The site on this target, cilia- and flagella-associated protein 20 from Eimeriidae, poses a mixed chemical problem. Its strands display mostly basic and polar side chains, while the neighboring loops offer nonpolar surface and exposed backbone. A binder must complement both without burying charges or polar groups that lack partners.

The target sequence: MLPAFQSGYISILYSVGSHPLQLWARREGGGSSITKKRDDALGTTAIELRGPVPACHICCPPDPEKALGVTLPVIVLLVKNLNKLFSFEVQTVDSKGVKRRFRASNFQKTARIKPYLCTMPLRMDCGWVYVHLNLADLTRKAFGTNYVQTSRVQVHANCRLKRIFFAEYPFREDQLPEELRLPIEDITS

The starting binder, a nanobody: QVQLVESGGGLVQAGDSLRLSCAASGRTSSDGMSGWFRQALGKEREFVAVILLSSGSTYYTDSVKGRFTISRDNAKNTVYLQMNSLKPEDTAVYYCARDYDGDYPLDADRDEDAYWGQGTQVTVSS

A model of the two together, with the target as the first chain:
Amino acid sequence: MLPAFQSGYISILYSVGSHPLQLWARREGGGSSITKKRDDALGTTAIELRGPVPACHICCPPDPEKALGVTLPVIVLLVKNLNKLFSFEVQTVDSKGVKRRFRASNFQKTARIKPYLCTMPLRMDCGWVYVHLNLADLTRKAFGTNYVQTSRVQVHANCRLKRIFFAEYPFREDQLPEELRLPIEDITS
Amino acid sequence: QVQLVESGGGLVQAGDSLRLSCAASGRTSSDGMSGWFRQALGKEREFVAVILLSSGSTYYTDSVKGRFTISRDNAKNTVYLQMNSLKPEDTAVYYCARDYDGDYPLDADRDEDAYWGQGTQVTVSS
């Protein structure tokens, strides 16, 4: 259970350790896999989701009737581009109490805004990158309301993940605590 | 806005073939994903096959790879599932799904994210 007042950074996935997916439910349909892998470029363990996008995902929290309750407005994925189809979604609640969903994918060319869903193209450089969304900014721009909290995060194949965390403010990479940075010199977002 | 009408299901013997059709009516996107999911009695709905409508790229679950072929006819706004060498374990209700205007991905667990057909029963006897 997260505290009512939140600040700094809140991590919901970290690939290192014995139970990196303990906060996540897994869907591992036919032709897909969700595994721990040592990544040579990263120099440590990553979580790999591989397979057809509709068949393979992880979702946090694992109980579909629960919500995260993260109020920090910037979500960050430390993710490896595998040059395959990739998508993720963040479910939020806004100041009017309305559930608003933000979905990013690398197989979509234009952003689309619907009453409850905003979908957007995701451009990723090669290799390990930071992918981040300013949910407060997106909520205001897409729906004309204010962000309150994130209730759920879902990540589909295909990717490798090192960490997923929330931040209080938009950031430059050199402003992050070292434990939240990629150890790779050539990092882009 | 989009309605999906499935057809082609039925009762067959193991080793037989069937072809399912999914005709879409209404306004559709050329850069979306369409596919087939199935739900056997007492089981969760599972992914079977999808096709990217713009590129024609296809993806299959392992248990049907080499036996099933998904295809499209963009002029008729129809997607097909050719099912060869059917096995009793293929018995299920088969659902056609199509994403909203390229809103990837389709998801077996989320009815509200896509248009879905009513389903067509496929029964394979031994």
């Amino acid at each position: 259970m997260l505290p009512a007042f939140q600040s700094g950074y809140i991590s919901i996935l970290y690939s290192v350790g014995s139970h990196p997916l303990q906060l996540w439910a897994r869907r591992e349909g036919g032709g897909s896999s969700i595994t721990k892998k040592r990544d040579d470029a990263l120099g440590t363990t990553a979580i790999e989701l591989r397979g057809p996008v509709p068949a393979c995902h992880i979702c946090c929290p694992p109980d579909p009737e629960k919500a995260l309750g993260v109020t920090l407005p910037v979500i960050v994925l430390l993710v490896k581009n595998l040059n395959k189809l990739f998508s993720f979604e963040v479910q939020t609640v806004d100041s009017k109490g309305v559930k608003r969903r933000f979905r990013a994918s690398n197989f979509q060319k234009t952003a689309r805004i619907k009453p409850y869903l905003c979908t957007m193209p995701l451009r990723m450089d090669c290799g390990w990158v930071y992918v981040h969304l300013n949910l407060a900014d997106l909520t205001r721009k897409a729906f004309g309301t204010n962000y309150v909290q994130t209730s759920r995060v879902q990540v589909h194949a295909n990717c490798r993940l090192k960490r997923i965390f929330f931040a209080e403010y938009p950031f430059r990479e050199d402003q992050l605590p070292e434990e939240l940075r990629l150890p790779i010199e050539d990092i882009t977002s | 806005q989009v309605q999906l009408v499935e057809s082609g299901g039925g009762l067959v013997q193991a080793g037989d073939s069937l072809r399912l059709s999914c005709a879409a009516s209404g306004r559709t996107s050329s850069d979306g994903m369409s596919g087939w999911f199935r739900q056997a009695l007492g089981k969760e709905r599972e992914f079977v096959a999808v096709i990217l409508l713009s590129s024609g790229s296809t993806y299959y679950t392992d248990s049907v790879k080499g036996r099933f072929t998904i295809s499209r006819d963009n002029a008729k706004n129809t997607v097909y599932l050719q099912m060869n060498s059917l096995k009793p374990e293929d018995t299920a209700v088969y659902y056609c799904a199509r994403d909203y205007d390229g809103d990837y991905p389709l998801d077996a667990d989320r009815d509200e994210d896509a248009y879905w057909g009513q389903g067509t029963q496929v029964t394979v006897s031994s």

Residues are numbered sequentially along each chain, not by an antibody scheme. All structures and changes in binding described here come from computation, not experiment. Each design is compared with the parent, the best design so far, and its mutations are discarded unless stated otherwise.

## Design 1: G102N+Y104V

In the binder's CDR3, Gly102 grazes the target's Gln108 and Arg112, and Tyr104 hydrogen-bonds through its backbone to target Arg103. Mutating both is computed to be neutral. Asn102 remains peripheral, while Val104 trades the hydrogen bond for side-chain contact with Arg103, which may compensate.

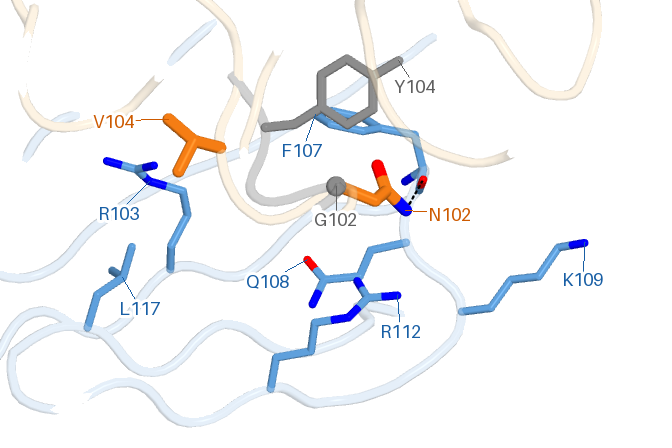
G102N+Y104V near target Arg103, Gln108 and Arg112, with old side chains gray, new ones orange and target residues blue. These views use one predicted model apiece and draw its polar contacts as dashes; the text follows the consensus of the predictions, so the two can differ.

## Design 2: D31N+D113N

Asp31 in CDR1 only brushes target Arg112, whereas Asp113 in CDR3 forms a salt bridge with target Arg101, close to target Glu89. Neutralizing both is computed to be unfavorable, and the binder can no longer be placed reliably. Losing the salt bridge is a plausible cause, although the mutations are not separated.

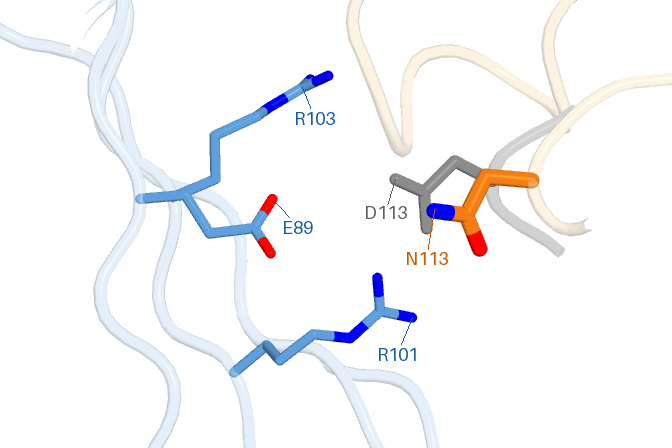
D113N beside target Glu89, Arg101 and Arg103.

## Design 3: D31F

Here binder Asp31, at the fringe of target Arg112, alone becomes aromatic. Computed binding is essentially unchanged. Phenylalanine makes equally little contact, suggesting that this position needs no charge and pointing to Asp113 in the previous result.

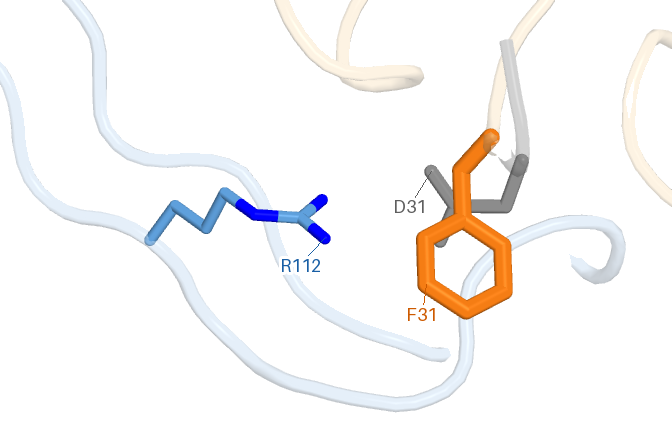
D31F near target Arg112.

## Design 4: R110T

CDR3 residue Arg110 pairs with target Glu89, despite the like charge of target Arg101 nearby. Threonine is computed to be unfavorable and leaves the binding mode uncertain. A short, neutral side chain presumably cannot satisfy the glutamate.

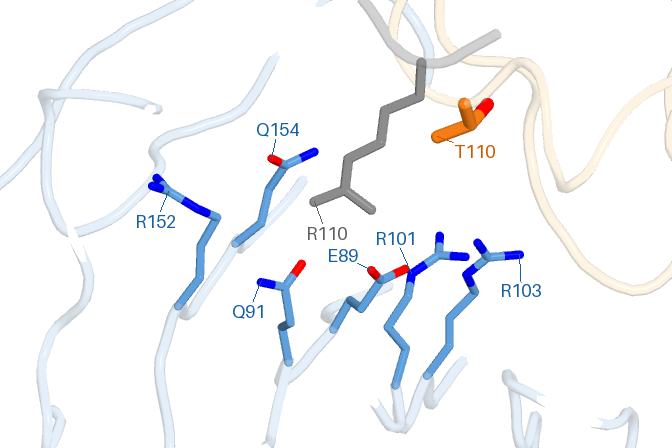
R110T with target Glu89, Arg101 and Arg103.

## Design 5: P105K

Pro105 in CDR3 rests against the target's Val53, Arg103 and His156. With lysine, the computation shows neither gain nor loss. The binder shifts, and Lys105 takes over the Glu89 salt bridge from binder Arg110 while approaching target Arg101 and Arg103. One pairing seems simply to replace another.

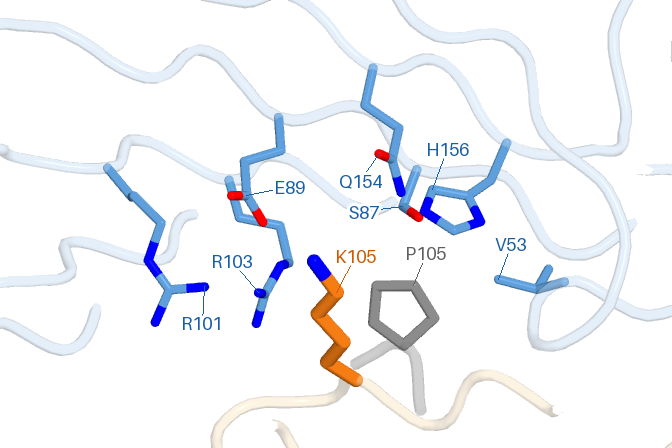
P105K among target Val53, Glu89, Arg101, Arg103 and His156.

## Design 6: G102Q+D103N

Binder Gly102 makes little contact, but its neighbor Asp103 forms a salt bridge with target Lys114, touches Thr119 and bonds through its backbone to Arg103. The two amides are computed to make little difference. Asn103 gives up those contacts for target Gln108, and Gln102 stays marginal, so the salt bridge appears dispensable.

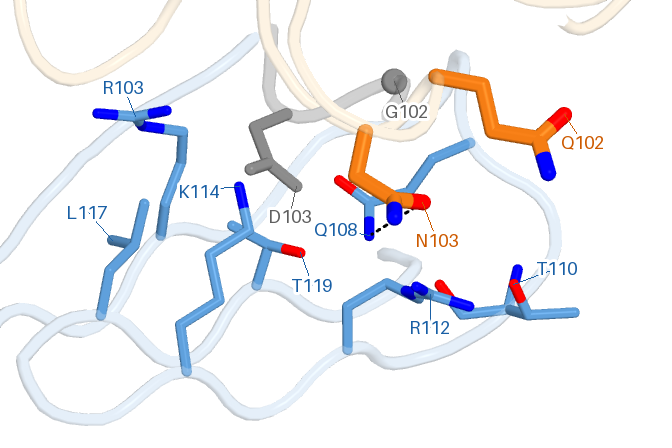
G102Q+D103N near target Arg103, Gln108, Lys114 and Thr119.

## Design 7: D107E

Asp107 in CDR3 accepts a hydrogen bond from target Gln154. Lengthening it is computed to be neutral. Glutamate keeps that bond and also reaches target His156, a gain perhaps offset by the cost of ordering a more flexible side chain.

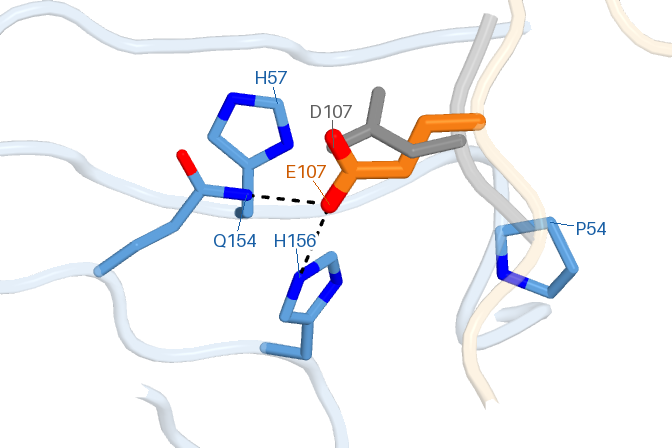
D107E with target Gln154 and His156.

## Design 8: D103E

This mutation extends binder Asp103, which contacts the target's Arg103, Lys114 and Thr119. No clear change in binding is computed. Glu103 pairs instead with target Arg112 and touches Gln108, apparently exchanging one basic partner for another.

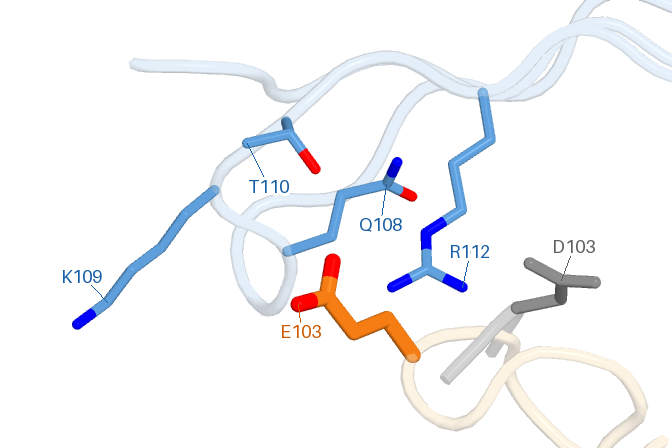
D103E near target Gln108 and Arg112, with the old binder laid onto the new pose.

## Design 9: S57R+Y59Q

In CDR2, Ser57 has no persistent partner, and Tyr59 lies against the target's Pro52 and Leu85. Together the mutations are computed to be strongly favorable, and this design becomes the parent.

Arg57 now covers Leu85, while Gln59 retains Pro52 and hydrogen-bonds to the backbone of target Val53. Binder Asp62 also gains a backbone bond to target Gly30. The pair probably preserves nonpolar contact while satisfying exposed backbone, but neither mutation can be credited alone.

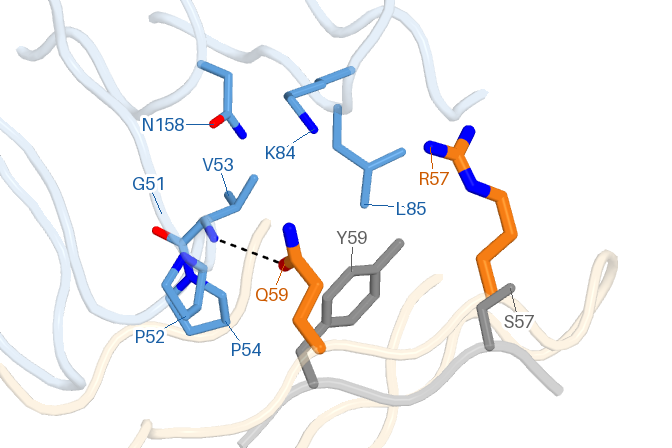
S57R+Y59Q with target Pro52, Val53 and Leu85.

## Design 10: V50Y

Val50 in CDR2 sits against target Pro54. The much larger tyrosine is computed to be unfavorable. It reaches target Leu85 too, but the hydrogen bonds from binder Gln59 to Val53 and from binder Tyr104 to target Arg101 disappear. Its bulk likely disturbs the surrounding fit.

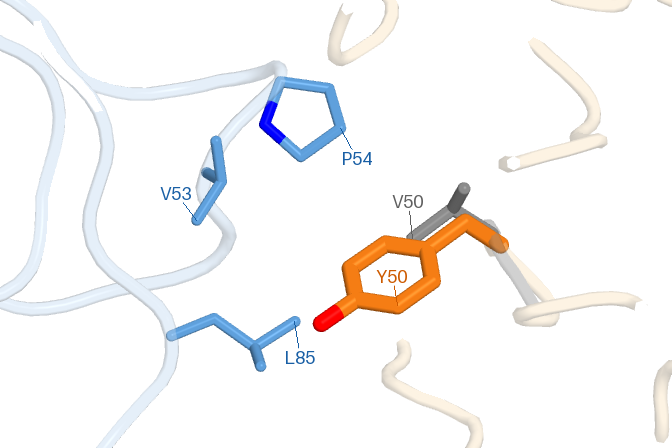
V50Y with target Val53, Pro54 and Leu85.

## Design 11: G102P

In this parent, binder Gly102 skims the target's Arg103 and Arg112. For proline, the computed effect is unfavorable. It makes no lasting contact, binder Asp101 loses its backbone bond to Arg112, and binder Asp103 loses target Lys114. Since designs with asparagine or glutamine here were tolerated, backbone restriction is a likelier cause than size.

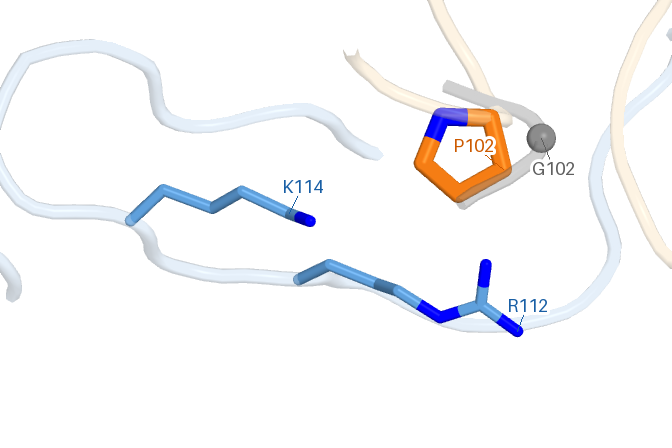
G102P near target Arg112 and Lys114.

## Design 12: A108I

Ala108 in CDR3 scarcely reaches target Pro54. Isoleucine is computed to be favorable by a large margin and is carried forward. Its side chain lies against target Arg27, its backbone hydrogen-bonds to the Pro54 carbonyl, and binder Asp109 gains a bond to target His57. The branched side chain probably fills vacant space and seats the loop more closely.

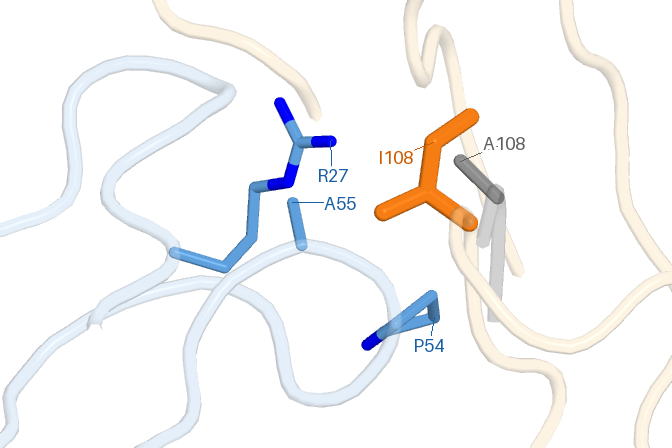
A108I with target Arg27, Pro54 and Ala55.

## Design 13: P105G

Binder Pro105 now contacts the target's Val53, Arg103 and Phe107. Removing its ring is computed to be favorable, giving a new parent. Gly105 itself hardly meets the target, but binder Asp103 gains a salt bridge with Arg103 as some other contacts lapse. Backbone freedom may let the loop settle better, which lysine did not achieve in an earlier parent.

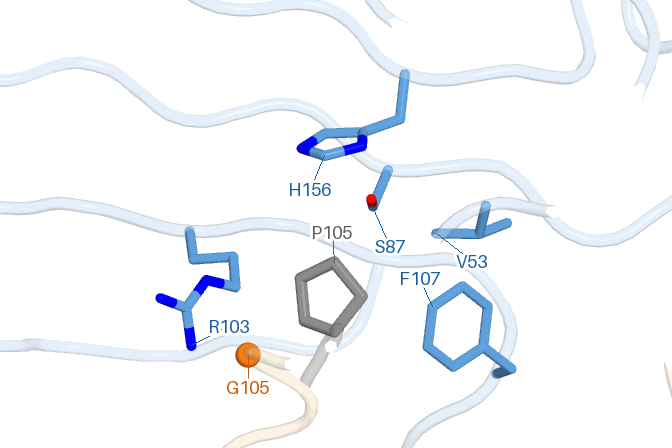
P105G near target Val53, Arg103 and Phe107.

## Design 14: L52P

Leu52 in CDR2 touches both Leu85 and Phe107 of the target. The change to proline is computed to be unfavorable. Only the Leu85 contact survives, and although binder Tyr104 gains a bond to the Phe107 backbone, this apparently does not repay the lost hydrophobic coverage.

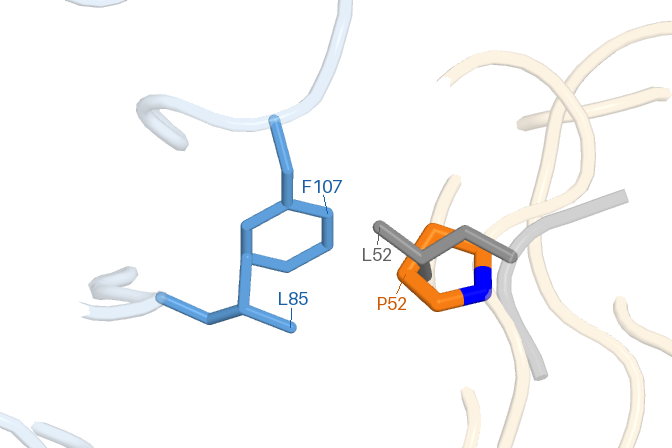
L52P with target Leu85 and Phe107.

## Design 15: D103G

Binder Asp103 now bridges target Arg103 and Lys114 and touches Leu117. Deleting its side chain leaves computed binding about level. The backbone bond to Arg103 persists, while binder Asp101 and Gly102 find new bonds to target Arg112, Lys114 and Thr119. The loop seems able to compensate, so the salt bridges alone may not explain the previous gain.

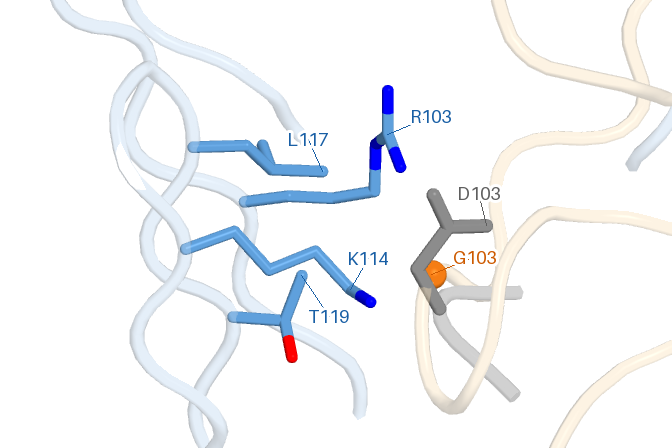
D103G with target Arg103, Lys114, Leu117 and Thr119.

## Design 16: D113Y

Binder Asp113 now pairs with both Arg101 and Arg103 of the target. Tyrosine is computed to be strongly unfavorable, and no dependable complex emerges. Its bulk may contribute, but the design containing the similarly sized asparagine of D113N also suffered, suggesting a need for negative charge.

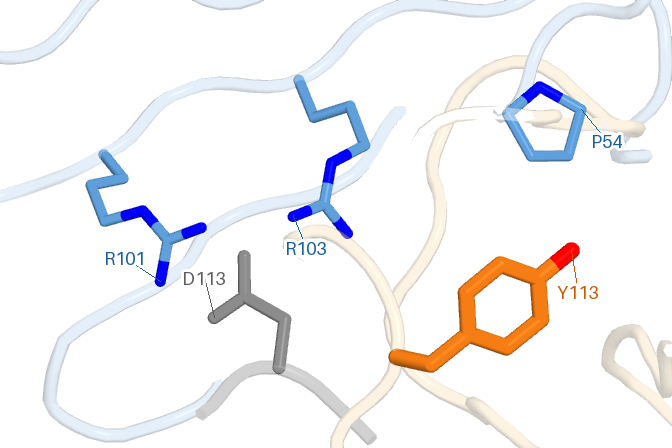
D113Y near target Arg101 and Arg103, with the variant laid onto the earlier design's pose.

## Design 17: V50T

Binder Val50, still against target Pro54, receives a hydroxyl in place of a methyl group. The exchange is computed to be neutral. Threonine keeps the contact, and the contrast with tyrosine suggests that size matters more here than strict hydrophobicity.

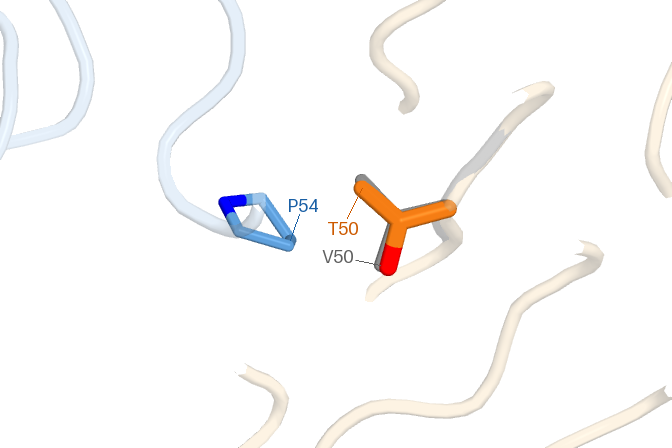
V50T beside target Pro54.

## What the target asks of a binder

The best design is Design 13, carrying S57R+Y59Q+P105G+A108I. It has a confidently modelled interface and is computed to bind far better than the starting nanobody.

Its sequence: QVQLVESGGGLVQAGDSLRLSCAASGRTSSDGMSGWFRQALGKEREFVAVILLSSGRTQYTDSVKGRFTISRDNAKNTVYLQMNSLKPEDTAVYYCARDYDGDYGLDIDRDEDAYWGQGTQVTVSS

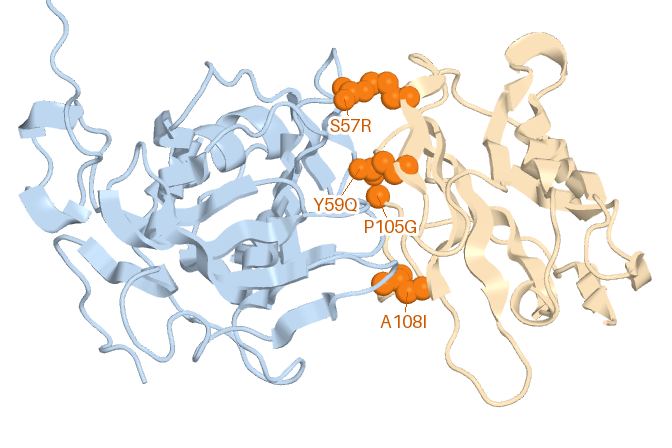
The whole final complex, with the target pale blue, the binder pale orange and side chains that differ from the start as orange spheres.

On the charged strands, the predictions favor an acid at binder position 113 facing target Arg101 and Arg103, and a long basic side chain at 110 for target Glu89. Either acid serves at 107, opposite target Gln154. Within the same CDR3, they favor flexible glycine at 105 and a branched hydrophobic residue at 108, beside target Arg27 and Pro54.

Against the target's loops, they favor a compact residue at binder position 50, leucine at 52 to cover Leu85 and Phe107, and the Arg57 and Gln59 pair, which combines nonpolar contact with backbone hydrogen bonding.

Binder positions 31 and 103 appear tolerant, even though Asp103 forms salt bridges. The changes predicted to weaken binding, and so to be avoided, are proline at 52 or 102, a bulky ring at 50, and loss of charge at 110 or 113.